The starting design is an antibody Fv set against an integrase DNA-binding domain-containing protein from Sphingobium.

Target sequence: MPLKELEVRYATKRSKDYKLADGQGLYLLVRPTGSRLWRMKYRFDGEEKLLSFGRYPEVTLAQARLRRAEAKLALARGEDPGPKAAAPIVSFEVAAQA

Starting design: VH: QVQLVQSGAEVKKPGASVKVSCKASGYTFTDYYMHWVRQAPGQGLEWMGWINPSNGKTNYAQKVQGRVTMTADTSTSTAYMDLRSLRSDDTAVYYCARLPATTEVYVWGQGTTVTVSS VL: DIVMTQTPLSLSVTPGQPASISCKSSQSLSGRYGNAYLYWYLQKPGQPPQLLIYETSNREGGVPDRFSGSGSGTDFTLKISRVEAEDVGIYYCMQSIKTSYTFGQGTKVEIK

The two are predicted to dock like this:
């Protein structure tokens, strides 16, 4: 079920896009150009959405799984993991007013 | 496979209302927002708003806020856009569309020409 | 609303020559993981718009590789390496990072 490192490493292009699933919405998209892209299908506010985690091998299988875990935590908080998060350091006064 | 089929052209007088329909097929209607985009003759694309068919939530562009109502009938997989108090500058082709949030099928309806003239 | 500004608004190109279209946004379109929520559409005469490029640089299925997108933050570019007659039409950039979507003004591409 979950991907093995060798399956990712040796995923070669075909004439059309194809996907290799890792579970919980994470998959590797293999493009006809040979690009291997990490994607996560998720739901937010009743809409099916797609999150891009980056390219293999710059983003490894382990890193993609970490990004999936981060995205799932954001969703559990009611946040959309797609947009870049607001500035991470906010003064106490500003945070209390938000 | 995925199709959005819109109602036919309308001719209206200023002050009237128009209601354009958009019937969806080939996908789960409630999984995706339905967007409405219009294009006046010789002009660019203008986003009007979206509706979430799963719960009826909407978001309207400021330019049409207060004059537009978007609805969805999940039993017929049909979205509607109702534009009231029509003016001549509402003359446009009105499109329903699934806009990006996935890499799957992005589709536009064929467009509905609405002409507002005295 | 995020303002999307395209330049040029009109472009006349000799067949086989490159073309480049700029799109600038009034706010960052950056996603959490290096993607940006910037899209390119082509509207051919008499047709609804069709998606060419999603998330800055990814070609939609069936789009020729002579089309490429690039950019980040607020500055984005669509390039056509060799313009062909079938590329005639109006090109639009669009953002989806906010709940209110916006389009650029459009760039009309013609063959001279």
């Amino acid at each position: 079920m979950p991907l093995k490192e060798l399956e990712v490493r040796y995923a070669t292009k075909r004439s059309k896009d194809y996907k290799l699933a890792d579970g919980q919405g994470l998959y590797l998209l293999v493009r006809p150009t040979g690009s291997r892209l990490w994607r996560m299908k998720y739901r937010f506010d009743g809409e099916e959405k797609l999150l891009s985690f980056g390219r293999y091998p710059e983003v490894t299988l382990a890193q993609a799984r970490l990004r999936r875990a981060e995205a799932k935590l954001a969703l559990a908080r009611g946040e959309d993991p797609g947009p870049k998060a607001a500035a991470p350091i906010v003064s106490f006064e500003v945070a209390a007013q938000a | 496979q995925v199709q959005l089929v819109q109602s036919g052209a309308e001719v209206k007088k200023p002050g009237a209302s128009v209601k354009v329909s958009c019937k969806a097929s080939g996908y789960t209607f409630t999984d995706y927002y339905m967007h409405w985009v219009r294009q006046a003759p010789g002009q660019g694309l203008e986003w009007m708003g979206w509706i979430n068919p799963s719960n009826g939530k909407t978001n309207y562009a400021q330019k049409v806020q207060g004059r537009v109502t978007m609805t969805a009938d999940t039993s017929t997989s049909t979205a509607y856009m109702d534009l009231r108090s029509l003016r001549s500058d509402d003359t446009a082709v009105y499109y329903c569309a699934r806009l990006p949030a996935t890499t799957e099928v992005y589709v536009w309806g064929q467009g509905t020409t609405v002409t507002v003239s005295s | 609303d995020i303002v999307m500004t395209q330049t040029p608004l009109s472009l006349s190109v000799t067949p086989g020559q490159p073309a480049s279209i700029s799109c600038k946004s009034s706010q960052s379109l950056s996603g959490r993981y290096g993607n940006a929520y910037l899209y390119w559409y082509l509207q051919k005469p008499g047709q609804p718009p069709q998606l060419l490029i999603y998330e800055t640089s990814n070609r939609e299925g069936g789009v020729p590789d002579r089309f490429s997108g690039s950019g980040s933050g607020t500055d984005f570019t669509l390039k056509i390496s060799r313009v062909e007659a079938e590329d005639v039409g109006i090109y639009y950039c669009m953002q989806s990072i906010k709940t209110s979507y916006t389009f650029g003004q459009g760039t009309k591409v013609e063959i001279k």

All structures and binding outcomes here are computational estimates, and none has been measured. Numbering is sequential along each chain. Binder residues are labelled heavy or light, and unlabelled numbered residues belong to the target.

The heavy chain lies along a charged stretch of strand and loop. Heavy Tyr33 rests on Glu47, heavy Lys57 pairs with Asp45, heavy Asp31 sits near the like-charged Glu48, and heavy Ala101 makes a main-chain hydrogen bond with Leu50. Heavy Glu104 forms a salt bridge with Lys19.

Light Ser30, Arg32, Tyr37 and Ile97 hold the target loop from Pro81 to Lys84. Light Tyr33 lies against Leu51, Phe53 and Arg67 and hydrogen-bonds to Glu70, while light Glu55 bonds to Ser52. Each candidate is ranked against the parent, the best design so far.

## Candidate 1: heavy Y33N

Heavy Y33N replaces the CDR-H1 ring resting on Glu47 with a small amide. The mutation appears strongly beneficial to predicted binding, and this candidate becomes the parent.

The asparagine only grazes Gly46, Glu47 and Glu48, but heavy Trp50 now lies against Glu47 and light Tyr101 hydrogen-bonds to it. The old ring may have kept these neighbours from the glutamate.

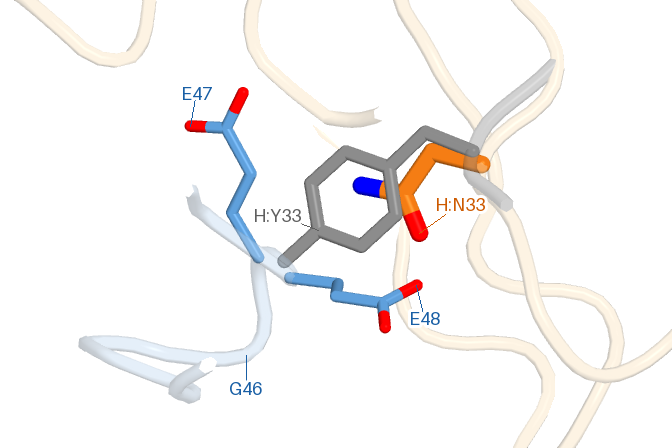
Heavy Y33N near target Gly46, Glu47 and Glu48, with the old binder laid onto the new pose, the old side chain gray, the new one orange and the target's residues blue. These views use one predicted model apiece and draw its polar contacts as dashes; the description keeps to bonds found in a majority of the models.

## Candidate 2: light G31W

Light G31W puts an indole on a CDR-L1 glycine that brushes Gly82, Pro83 and Lys84. Against the parent, the predicted outcome is a loss.

The tryptophan contacts Leu51, Gly82 and Pro83 and bonds to the Ser52 backbone, but the pose shifts. Although heavy Asp31 gains a salt bridge with Arg43, light Ser30 releases Lys84 and heavy Trp50 leaves Glu47. Accommodating the ring seems to cost more than it earns.

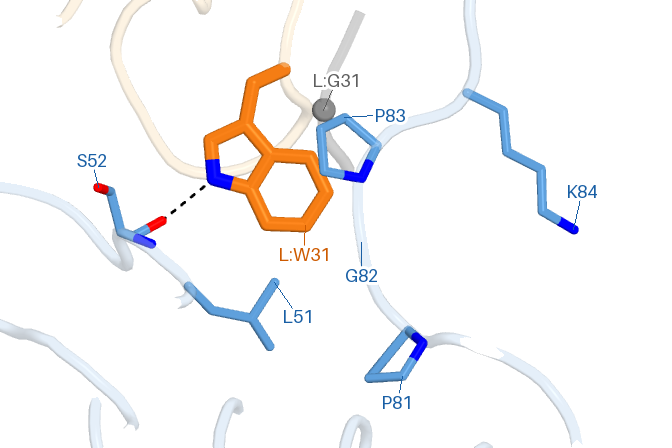
Light G31W beside target Leu51, Ser52 and Pro81 through Lys84.

## Candidate 3: heavy N33D, light Y37I and Y101A

Heavy N33D places a charge beside Glu47 and Glu48, while light Y37I and Y101A remove the rings touching Gly82 and Glu47, respectively. With these mutations, binding is expected to weaken.

The aspartate pairs with Arg43 and hydrogen-bonds with Glu48, though it also approaches that residue's negative charge. Neither new light-chain residue keeps a steady contact. Repulsion or the missing rings could be responsible.

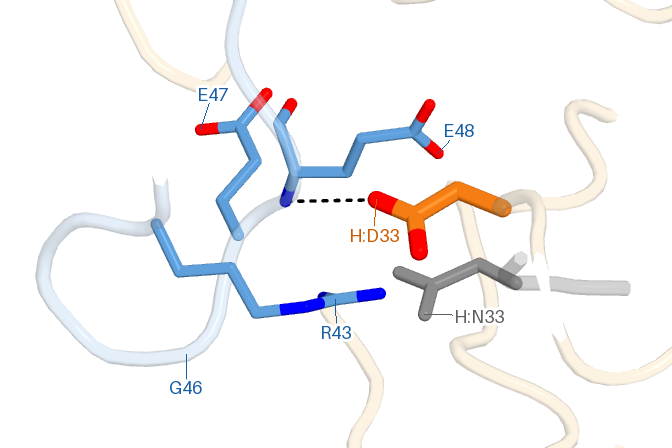
Heavy N33D with target Arg43, Gly46, Glu47 and Glu48.

## Candidate 4: heavy T102E and E104G, light N35D

Heavy T102E changes a threonine lying on Glu48, heavy E104G removes the partner of Lys19, and light N35D alters a residue skimming Ser52. The combination appears severely detrimental to modelled binding.

In a shifted pose, heavy Glu102 takes over Lys19 and touches Leu50, and light Asp35 meets Ser52. Light Arg59 ends up near the target's similarly charged Arg31. Relocating the acid within CDR-H3 may be a poor substitute, though its effect is not isolated.

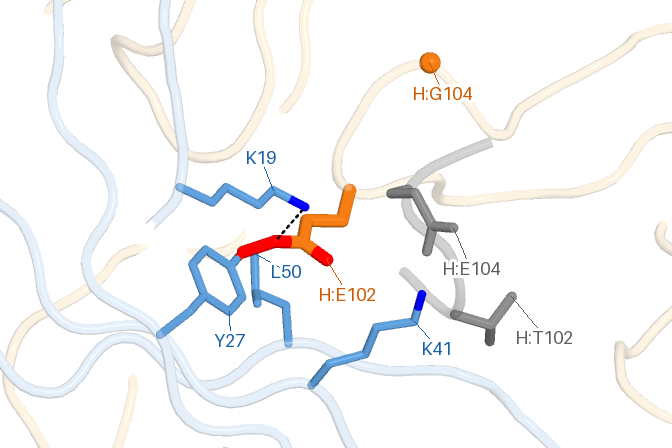
Heavy T102E and E104G with target Lys19, Tyr27, Lys41 and Leu50, the old binder laid onto the new pose.

## Candidate 5: light T99N

Light T99N changes a CDR-L3 threonine just within reach of Asp45 and Glu47. The computed outcome is a wash, so the parent stays.

The asparagine hydrogen-bonds to Asp45, and light Tyr37 gains a bond to the Gly82 backbone. Such bonds may do little more than replace those made with water.

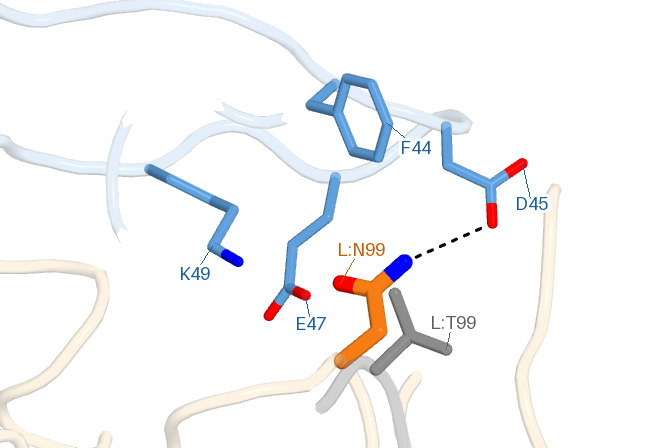
Light T99N near target Phe44, Asp45, Glu47 and Lys49.

## Candidate 6: heavy N33H and N52E, light G31Y

Heavy N33H and light G31Y put rings at lightly engaged positions near Glu47 and Pro83, respectively. Heavy N52E replaces an amide bonded to the Gly46 backbone. Together they are predicted to weaken binding sharply.

No reliable pose emerges, so contacts cannot explain the result.

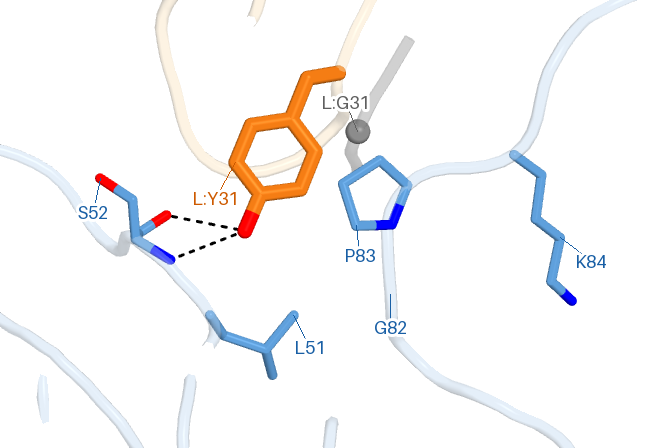
Light G31Y with target Leu51, Ser52 and Gly82 through Lys84.

## Candidate 7: heavy N33P, light G31L and I97L

Heavy N33P and light G31L alter the same two lightly engaged positions, and light I97L reshapes the side chain against Pro83. The set appears highly detrimental to predicted binding.

Again the binder cannot be placed with confidence. Adding a proline and removing a glycine both restrict the backbone, so altered loop shapes are a possible cause.

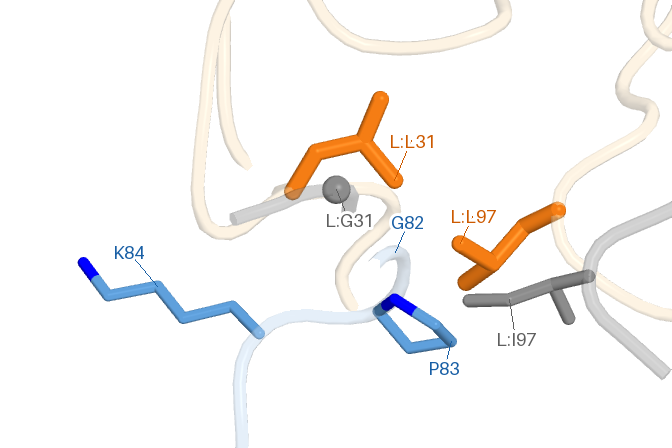
Light G31L and I97L beside target Gly82, Pro83 and Lys84.

## Candidate 8: heavy N52S and A101T, light Y33F

Heavy N52S shortens the residue bonded to Gly46, and heavy A101T enlarges one that only brushes Lys49 and Leu50 in the parent. Light Y33F removes the hydroxyl bonded to Glu70. The predicted outcome is a gain, and all three mutations are carried forward.

Light Phe33 keeps Leu51, Phe53 and Arg67 and also lies against Glu70 and Ala71 on the helix. Heavy Thr101 makes a main-chain bond with Leu50, while heavy Ser52 gives up the Gly46 bond. Elsewhere, light Arg32 reaches Glu70 and light Thr99 bonds to Glu47. Snugger ring packing and backbone pairing are plausible causes, but no single mutation can take the credit.

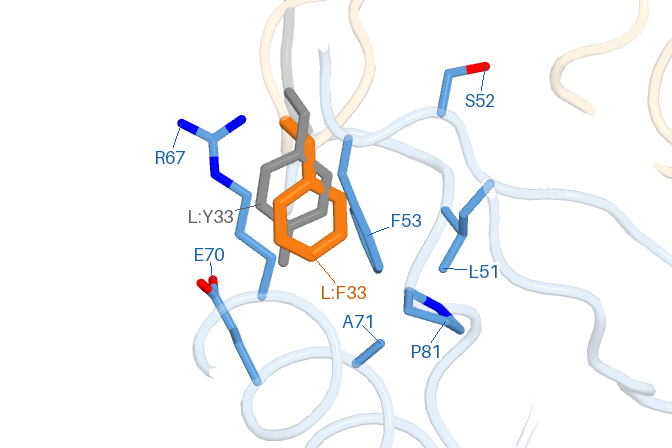
Light Y33F among target Leu51, Phe53, Arg67, Glu70 and Ala71.

## Candidate 9: light T99S

Light T99S trims a methyl group from the threonine now bonded to Glu47. With this mutation, binding is expected to improve, and the candidate becomes the parent.

The serine makes the same hydrogen bond, so the contacts do not explain the gain.

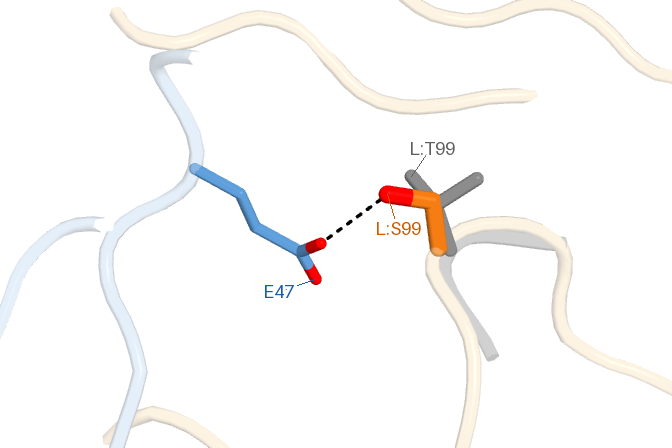
Light T99S beside target Glu47.

## Candidate 10: heavy S54G, light N35Q and Y54I

Heavy S54G removes a hydroxyl bonded to Arg43. Light N35Q lengthens the amide near Ser52, and light Y54I replaces a framework ring skimming Arg31, Leu37 and Arg39. These mutations appear detrimental to computed binding.

The glycine has no steady contact, and the other two touch the target only faintly. Heavy Lys57 gains a salt bridge with Asp45, but heavy Asp31 loses its backbone bond to Lys41. The lost hydrogen bonds may outweigh the new pair.

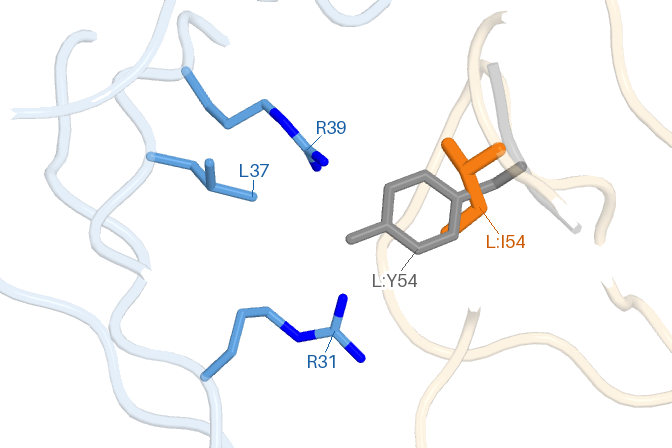
Light Y54I with target Arg31, Leu37 and Arg39.

## Candidate 11: heavy S54R, light G31E and R32S

Heavy S54R replaces the serine bonded to Arg43, and light G31E adds an acid near Pro83. Light R32S shortens an arginine that lies on Glu70 and Pro81 and bonds to the backbone from Asp80 to Gly82. Relative to the parent, the modelled outcome is a large loss.

Heavy Arg54 presses against Arg43, positive against positive, and light Glu31 meets Leu51 and Ser52. Light Ser32 still bonds to the target loop but lacks the arginine's packing. Both repulsion and lost packing probably contribute.

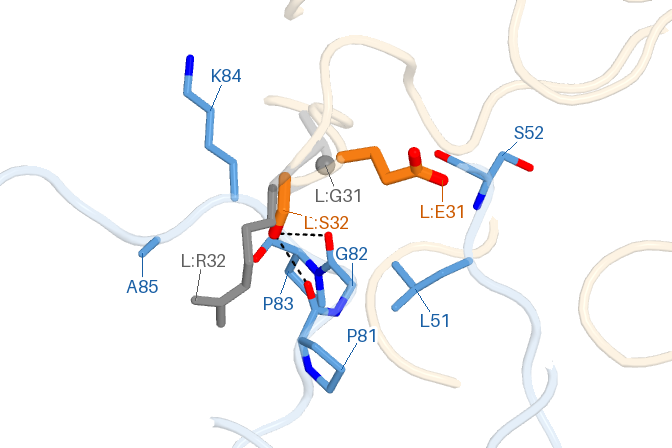
Light R32S and G31E with target Leu51, Ser52 and Pro81 through Ala85.

## Candidate 12: light E55L

Light E55L swaps the CDR-L2 carboxylate bonded to Ser52 for a hydrocarbon. With this change, binding is predicted to weaken greatly.

Leucine cannot accept that bond and scarcely reaches Ser52. The pose shifts, and despite some new contacts, heavy Asp31, Asp33's counterpart Asn33 and Trp50 lose their holds on the target's Lys41, Glu48 and Glu47. The glutamate likely helps position the whole Fv.

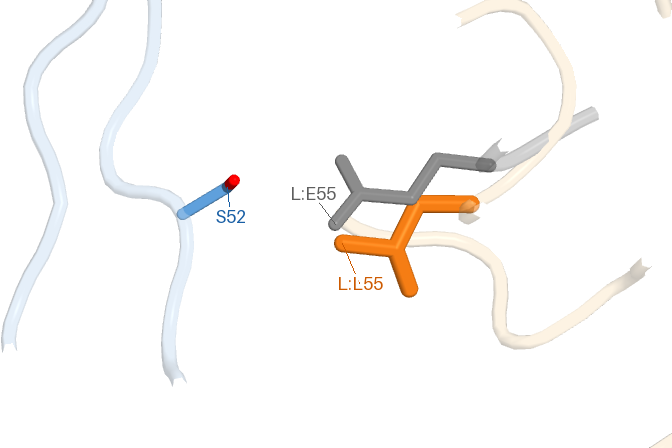
Light E55L beside target Ser52.

## Candidate 13: heavy P100S, light S30E and F33Y

Heavy P100S replaces a proline grazing Leu50, and light S30E changes the partner of Lys84. Light F33Y returns a hydroxyl to the ring between Leu51 and the helix. The trio appears detrimental to predicted binding.

Light Glu30 keeps hold of Lys84, but light Tyr33 loses the packing against Glu70 and Ala71, and heavy Ser100 has no steady contact. Salt bridges from heavy Glu104 to Arg39 and from light Glu60 to Arg31 also go. This fits a preference for phenylalanine, although a loosened CDR-H3 could matter too.

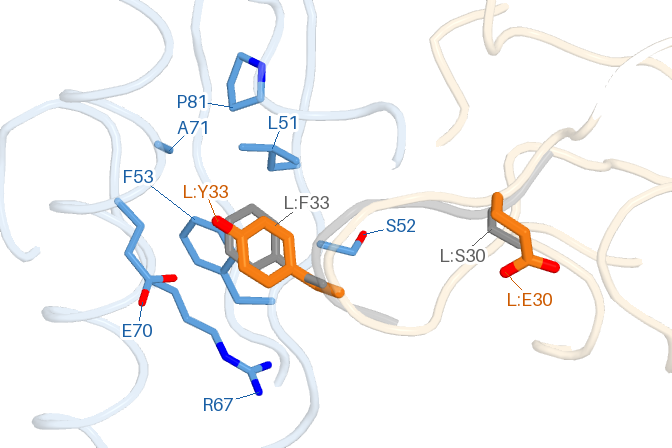
Light F33Y and S30E, with target residues including Leu51, Phe53, Arg67, Glu70 and Ala71.

## Candidate 14: light Y54E

Light Y54E puts an acid in place of the ring skimming Arg31, Leu37 and Arg39. The computed outcome against the parent is a loss.

The glutamate pairs with neither arginine and merely brushes Arg31, as isoleucine did. Tyrosine's breadth may cover this surface better, though such faint contacts explain little.

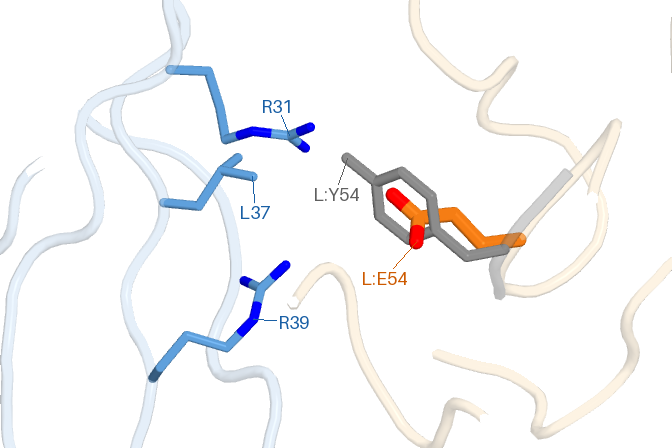
Light Y54E near target Arg31, Leu37 and Arg39.

## Candidate 15: heavy W50Y and T103R, light I97L

Heavy W50Y shrinks the ring on Glu47, heavy T103R adds a charge near Leu50, and light I97L alters the contact with Pro83. With all three, binding is expected to weaken.

Heavy Tyr50 makes no steady contact, while the other two touch what their predecessors did. Heavy Ser54 and Lys57 lose their hydrogen bonds to the target's Arg43 and Asp45, suggesting that CDR-H2 sits less well.

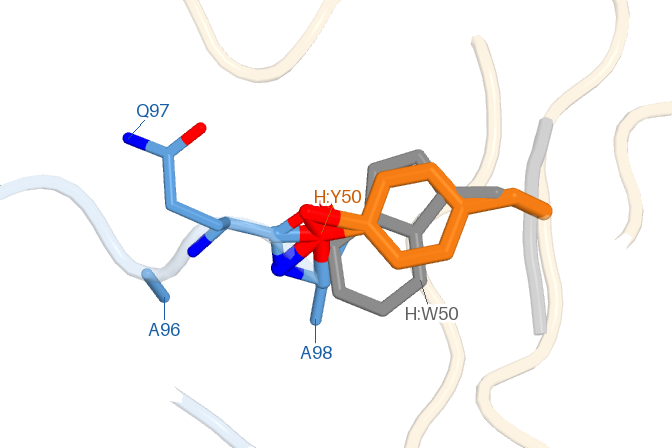
Heavy W50Y with target Ala96, Gln97 and Ala98, the old binder laid onto the new pose.

## Candidate 16: heavy W50Y

Here heavy W50Y alone replaces the indole lying on Glu47. It appears detrimental to modelled binding.

The tyrosine both touches Glu47 and hydrogen-bonds to it, so the contacts offer no clear reason. Perhaps the larger indole fills the space or supports neighbouring loops better.

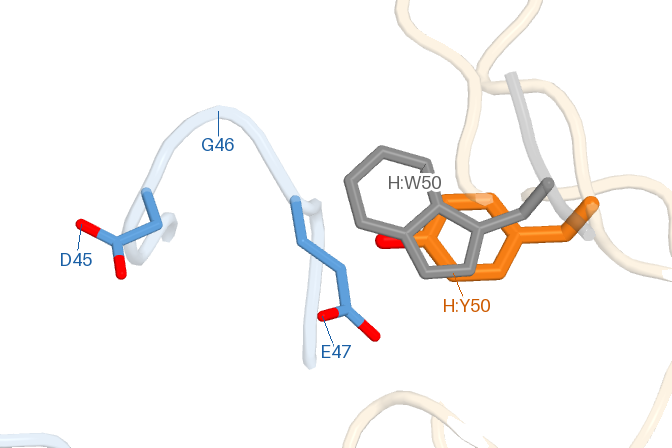
Heavy W50Y beside target Asp45, Gly46 and Glu47.

## The top-ranked design

Candidate 9 ranks highest, with a confident modelled interface and predicted binding far better than the start's. It carries heavy Y33N, N52S and A101T, and light Y33F and T99S.

Final design: VH: QVQLVQSGAEVKKPGASVKVSCKASGYTFTDYNMHWVRQAPGQGLEWMGWISPSNGKTNYAQKVQGRVTMTADTSTSTAYMDLRSLRSDDTAVYYCARLPTTTEVYVWGQGTTVTVSS VL: DIVMTQTPLSLSVTPGQPASISCKSSQSLSGRFGNAYLYWYLQKPGQPPQLLIYETSNREGGVPDRFSGSGSGTDFTLKISRVEAEDVGIYYCMQSIKSSYTFGQGTKVEIK

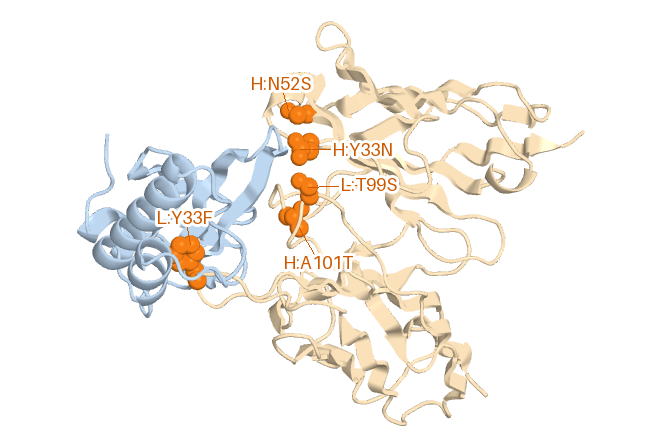
The whole final complex, with the target pale blue, the binder pale orange and the side chains that differ from the start as orange spheres.

## What the target wants

Around the target's Glu47 and Glu48, the predictions favor a small neutral amide at heavy 33 and tryptophan at heavy 50, with light Ser99 and Tyr101 offering hydroxyls to Glu47. Nearby, the best design bonds heavy Ser54 to Arg43, heavy Lys57 to the Asp45 backbone, and the heavy Thr101 main chain to Leu50.

The patch formed by Leu51, Phe53 and the helix suits an aromatic ring at light 33, probably phenylalanine. The adjoining target loop is held through backbone bonds and packing by light Ser30, Arg32, Tyr37 and Ile97. Acids belong where they have a partner: heavy Glu104 with Lys19 and Arg39, light Glu60 with Arg31, and light Glu55 with Ser52. Of these, only light Glu55 is tested alone.

The predictions also favor keeping light Gly31 and Tyr54, since every candidate that replaces either ranks lower. They argue against leucine at light 55 and, less directly, against placing like charges beside Arg43 or Glu48. Extra contacts that come with a shifted pose bring no predicted benefit in this series.